The target is the flagellar assembly factor FliW from Syntrophus aciditrophicus.

Target sequence: MKISTTRFGMIEISESDIILMRRGILGFEESKKYALLYQDVKNPFLWFQSLDDGATAFVVIDPFLLQPYYQPELNDDTLEKLEIDNPEDVALMVIVSIRSNPVLLTANLRAPIVINAAKKKACQVVLEDSRFPIRYDILKNREFLLGGHCYEISATAP

Starting nanobody, numbered sequentially along the chain: QVQLVESGGGMVQPGGSLRLSCAASGFTFSRYPMSWVRRAPGKGPEWVSDIAYIGGPTYYADSVKGRFTISRDNAKNTLYLQMNSLKPEDTALYYCVKIDLGIFGYSESWGQGTQVTVSS

Backbone model:
Amino acid sequence: MKISTTRFGMIEISESDIILMRRGILGFEESKKYALLYQDVKNPFLWFQSLDDGATAFVVIDPFLLQPYYQPELNDDTLEKLEIDNPEDVALMVIVSIRSNPVLLTANLRAPIVINAAKKKACQVVLEDSRFPIRYDILKNREFLLGGHCYEISATAP
Amino acid sequence: QVQLVESGGGMVQPGGSLRLSCAASGFTFSRYPMSWVRRAPGKGPEWVSDIAYIGGPTYYADSVKGRFTISRDNAKNTLYLQMNSLKPEDTALYYCVKIDLGIFGYSESWGQGTQVTVSS
């Protein structure tokens, strides 16, 4: 499949890589087909590109990279709608908002995109539990990074 | 402890085929992007192929595109590389690589490699 996009020009997406939204992104429910665009598999930020509207794309990240204990409960309707047979097939992405001057990166941990990676079906799920913040500040929550192997980011301000 | 054990290498004539496997343990395999990298005699590492963990996109170096296929079986914690139409220039030690993403960088975990030799 070939599609013209505002940000990436003409892109070609294999039919097996198309993700079908069964419950669309809030405010973008008309967009049903998406692809995850990898600039580099070594970059944790991905683009979730609409294939129905080339001007629509979201920056997303795996919430486990932000909070390793991130475990939203998925209700039965979501599990059925996505045809989830095996927990290993579940992948989660959260939308990132980016501002500059000053730089502010926030992730919406309350509204994950739940993906059946095996069947290429997804839903955005709005969690009712207040323990999941809507504006999780990525840059100010560094404790999890200090516990990992982050050698390339040790070049910091003194 | 992360372990990556490659197998399936060997000697094959030009035009032949091999399937490499990488048995992974010590981490949640389905949550990580994976790569194949090769090292020919006297040369540095050359990236061969990537596979994403979400949505399943695959990426290939131009030198192998159309001949090699990367795949994964998350239920068996196994990464594969199907190599068809092999050429003498494909002779190398082939490594399975786990990509450990972080917010501000990444690290790699490498297996010990499996030798592929393509010669008449």

All structures and binding effects described here are computed predictions rather than measurements.

## Round 1: F104Y

If you make F104Y in this binder, predicted binding to the target stays put. In CDR3, F104 rests against target L139, and tyrosine also reaches target R142 and I153. Other contacts are traded, with binder I103 moving from target F45 to I138, for no net benefit. The starting design remains the current lead.

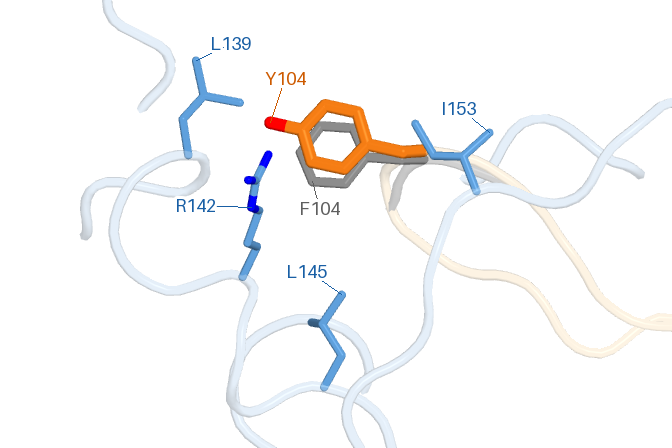
F104Y, with the old side chain in gray, the new one in orange, and target L139, R142, L145 and I153 in blue. Only one of the repeated predictions is pictured each time, with dashes for its possible hydrogen bonds; only those that persist from model to model count as bonds in the text.

## Round 2: A52M

When it comes to A52M, modelled binding gets slightly better. This CDR2 alanine touches only target Y38, whereas methionine extends to target V41 and L46. The added nonpolar contact may help, but the pose shifts and backbone hydrogen bonds rearrange, so the cause is uncertain. A52M is carried forward.

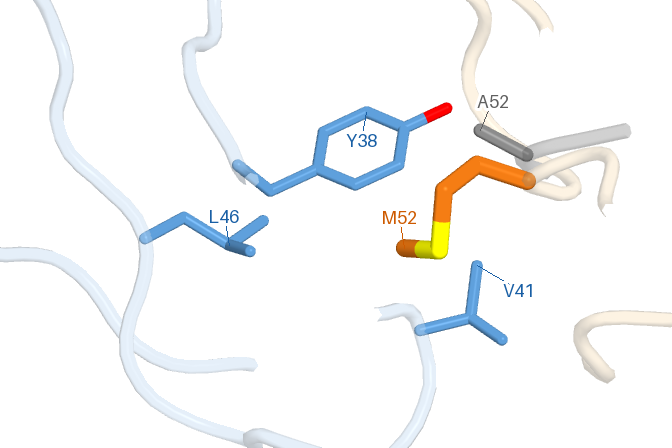
A52M beside target Y38, V41 and L46.

## Round 3: G55L/S107Y

With G55L/S107Y included, the binder is expected to slightly outbind the current lead. In CDR2, G55 only grazes the target, while leucine lies against target I19, L36, A117 and K120, a largely nonpolar patch that suits it. In CDR3, S107 has no lasting contact, and tyrosine just brushes target E152. The pose also moves, and neither substitution can be credited alone. Both are kept.

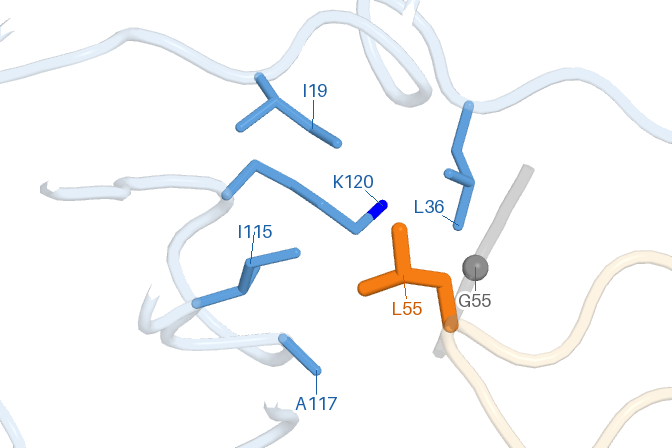
G55L among target I19, L36, I115, A117 and K120.

## Round 4: P57K

Due to P57K, the predicted interaction is reinforced. Lysine preserves this CDR2 position's packing against target Y38, loses the backbone hydrogen bond to it, and forms a salt bridge with target D17. The charge pairing plausibly outweighs the losses, which include the contacts of binder L55 with target I19 and K120. P57K joins the current lead.

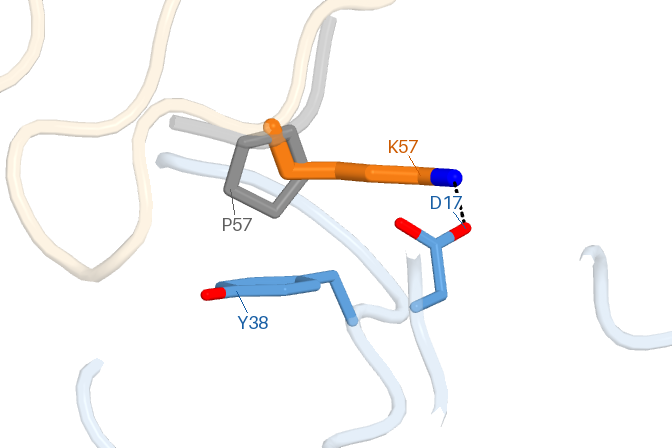
P57K with target D17 and Y38.

## Round 5: R31W

R31W seems to hurt predicted binding severely. In CDR1, R31 forms a salt bridge with target D62 and leans on target F64. With tryptophan, the binder cannot be placed reliably. Removing a charge partner and adding a rigid ring are possible causes, though there are no trustworthy new contacts to confirm this. R31 stays.

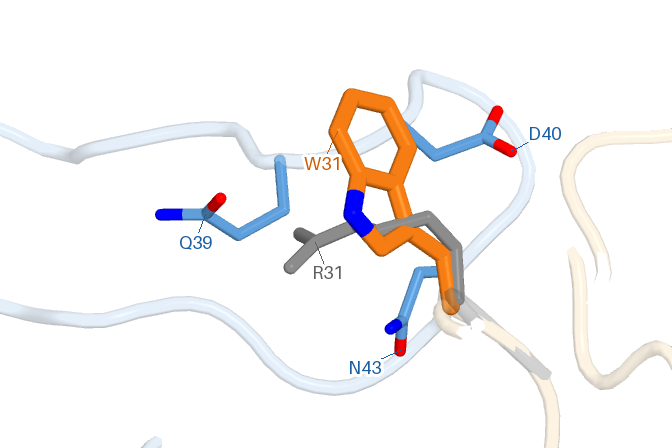
R31W near target Q39, D40 and N43, with the old binder laid onto the new pose.

## Round 6: Y106W

Relative to the current lead, Y106W makes the modelled interaction neither stronger nor weaker. Both rings lie against target K42 from CDR3, and tryptophan adds target S154, A155 and T156 in a shifted pose. Tyrosine may already supply the contact that matters, and it is retained.

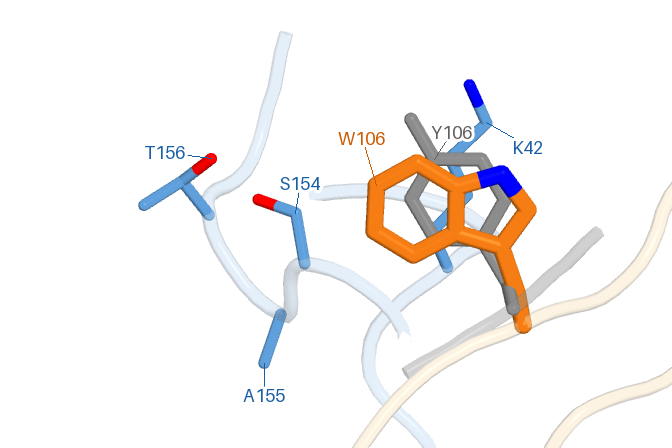
Y106W with target K42, S154, A155 and T156.

## Round 7: F104D

If you make F104D, computed binding goes up. Phenylalanine now sits against target L139 and R142, and aspartate exchanges that packing for a salt bridge with R142. The pose adjusts, and binder L55 regains target I19 and K120. Since tyrosine brings no gain here, complementing the arginine's charge appears more useful than covering it with a ring. F104D is carried forward.

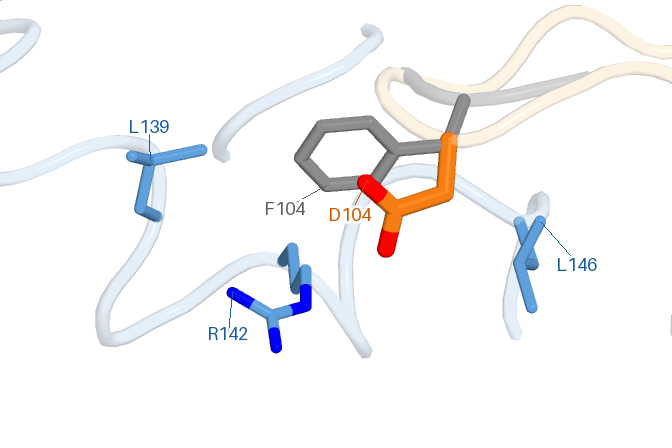
F104D beside target L139, R142 and L146.

## Round 8: D100L

When it comes to D100L, predicted binding gets worse. D100 in CDR3 has no persistent target partner. Leucine finds target L146, but binder I54 loses its backbone hydrogen bond to target Y38. That loss, or a preference for a polar residue in this loop, may outweigh the new packing. The substitution is dropped.

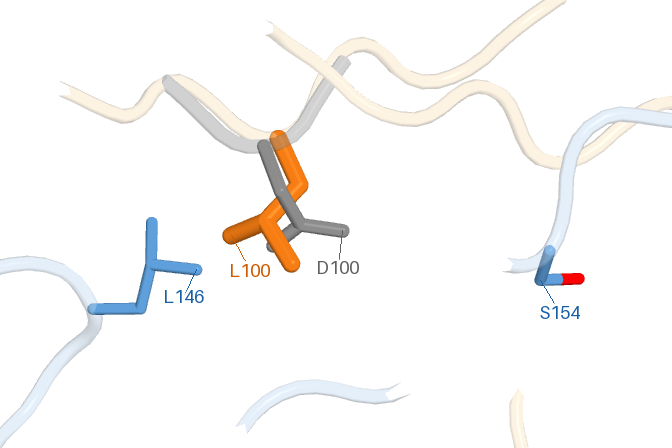
D100L with target L146 and S154.

## Round 9: D100N

As long as D100N is included, the binder is predicted to outbind the current lead by a small margin. Like aspartate, asparagine makes no lasting target contact, although binder I54 gains packing against target L36. Removing the charge while keeping size and polarity may help indirectly, but the contacts offer little explanation. D100N is kept.

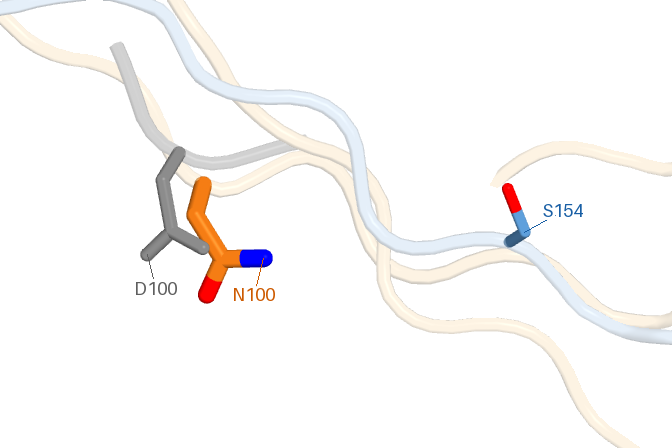
D100N near target S154.

## Round 10: I99T

Due to I99T, the modelled interaction is badly undermined. I99 in CDR3 presses against target K42, and the threonine variant yields no dependable binding geometry. A smaller, more polar side chain probably covers the hydrocarbon portion of that lysine less well, or supports the loop poorly. I99 remains.

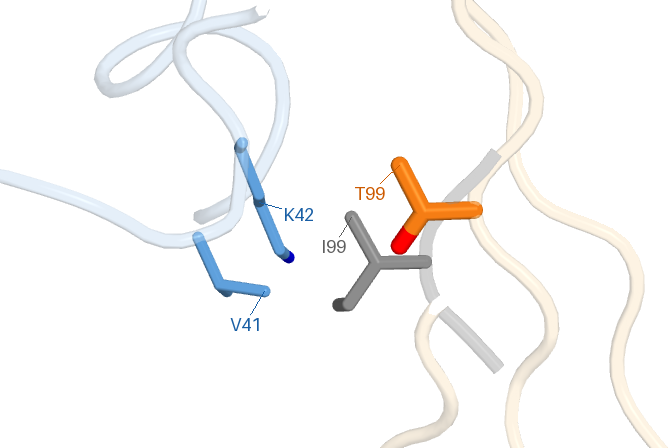
I99T beside target V41 and K42.

## Round 11: Y106G

Y106G appears to hurt computed binding greatly. The ring that lies against target K42 is gone, and glycine only skims target G147. The binder shifts, gaining backbone-directed hydrogen bonds at target L145 and G147, while its I99 also leaves K42. Uncovering that lysine and loosening CDR3 are likely costs. The current lead is unchanged.

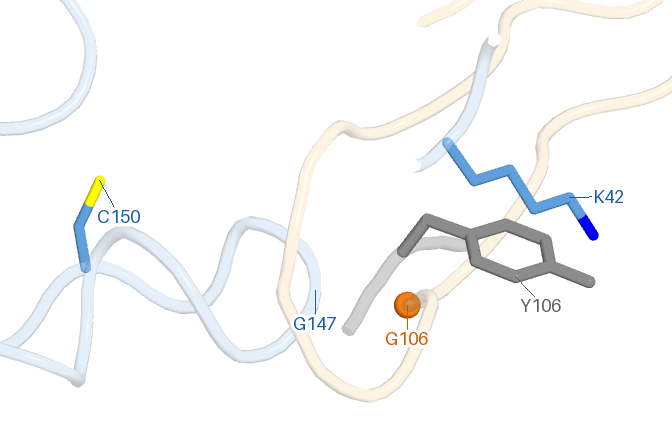
Y106G with target K42, G147 and C150.

## Round 12: Y106D

Relative to the current lead, Y106D makes the predicted interaction weaker. Aspartate could in principle pair with target K42, which the tyrosine touches, but it holds no stable target contact. In the altered pose, binder D104 also loses its salt bridge with target R142. Together, the variants at position 106 suggest a need for aromatic bulk that opposite charge cannot meet. Y106 stays.

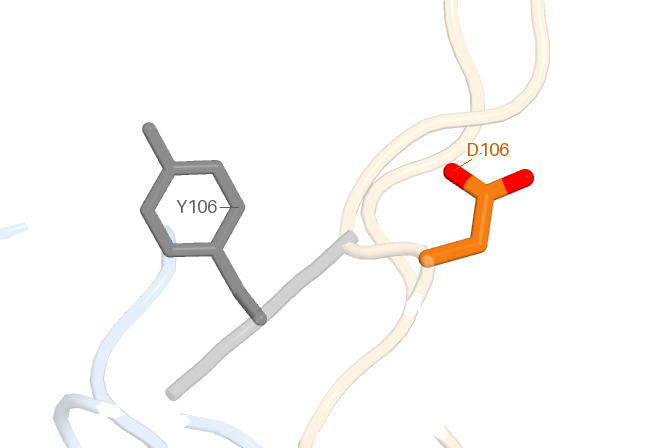
Y106D, with the old binder laid onto the new pose and no target residue close enough to draw.

## Round 13: M52G

If you make M52G, expected binding stays about level. Methionine's packing against target Y38 and V41 disappears, but the pose shifts, and binder G52 and K57 form backbone hydrogen bonds to Y38 as binder I54 loses its own. These bonds may compensate, so methionine's slight edge over alanine need not reflect a requirement for bulk. M52 is retained.

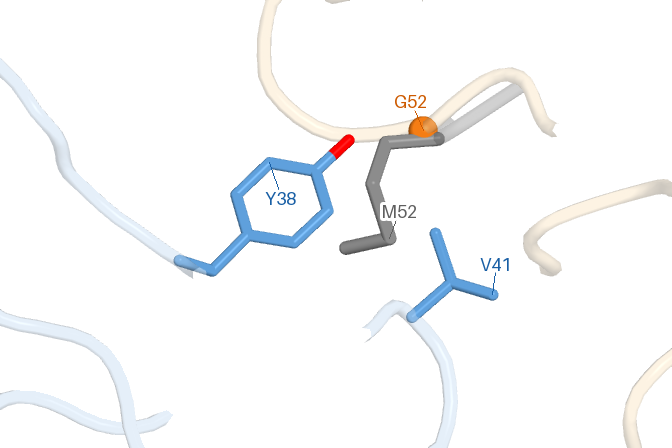
M52G beside target Y38 and V41.

## Round 14: I103V

When it comes to I103V, modelled binding stays roughly where it is. In CDR3, isoleucine touches target L66, I138 and L145. Valine keeps the last two and trades L66 for target F45, suggesting that this hydrophobic patch accepts either branched side chain. The current lead keeps I103.

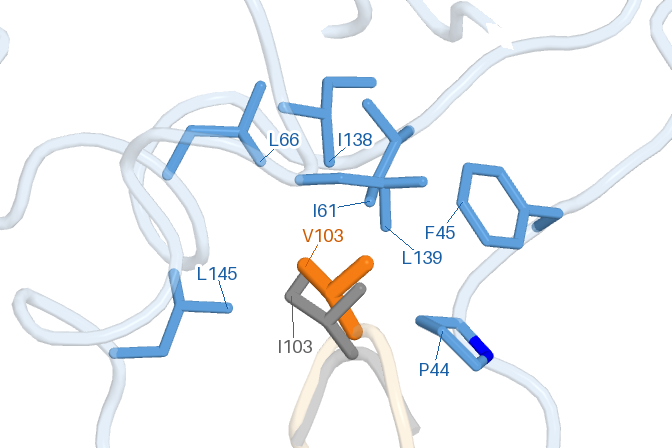
I103V among target residues including F45, L66, I138 and L145.

## Round 15: G102L

With G102L included, the binder is predicted to fall far short of the current lead. G102 in CDR3 lightly touches target P44, and with leucine no credible placement emerges. The loop may need glycine's flexibility or lack room for a side chain, but the contacts cannot settle this. The substitution is discarded.

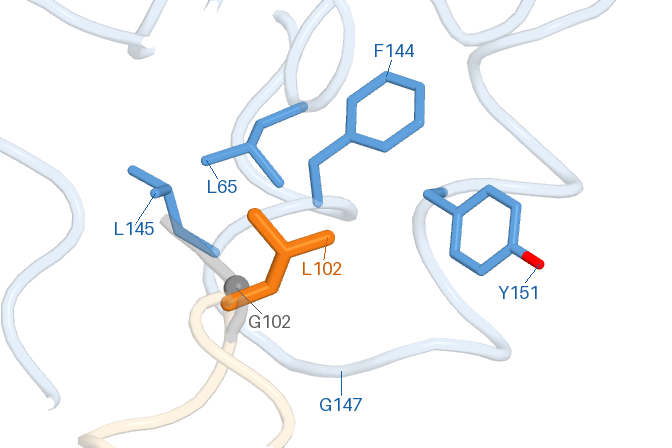
G102L with target L65, F144, L145, G147 and Y151.

## The final design

The best design is the lead from round 9, carrying A52M/G55L/P57K/D100N/F104D/S107Y. Its predicted binding is far better than that of the starting nanobody, and its interface is modelled with moderate confidence.

Final sequence: QVQLVESGGGMVQPGGSLRLSCAASGFTFSRYPMSWVRRAPGKGPEWVSDIMYILGKTYYADSVKGRFTISRDNAKNTLYLQMNSLKPEDTALYYCVKINLGIDGYYESWGQGTQVTVSS

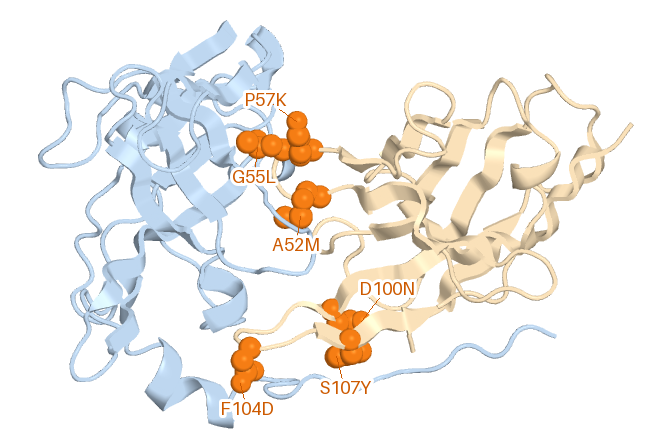
The final complex, with the target in pale blue, the binder in pale orange, and side chains that differ from the start as orange spheres.

The predictions favor a binder that covers FliW's nonpolar patches with both CDR2 and CDR3. Binder M52 and Y59 meet target Y38 and V41, while binder I54 and L55 gather around target L36, although the benefit of L55 is seen only together with Y107. Binder position 103 suits a branched hydrophobic residue against target I138 and L145. Around target K42, the preferred binder residues are isoleucine at 99 and an aromatic at 106, beside a salt bridge from E108.

Charge is favored where it finds a partner, most clearly with binder D104 opposite target R142. Lysine at binder position 57 and arginine at 31 are also preferred, though their respective salt bridges to target D17 and D62 are absent from the final model. At binder position 100, neutral, polar asparagine fares best.

The predictions argue against giving the binder tryptophan at 31, threonine at 99, leucine at 100 or 102, or glycine or aspartate at 106. Larger rings at 104 and 106 touch more of the target without improving predicted binding, so added contact alone is a poor reason to keep a substitution.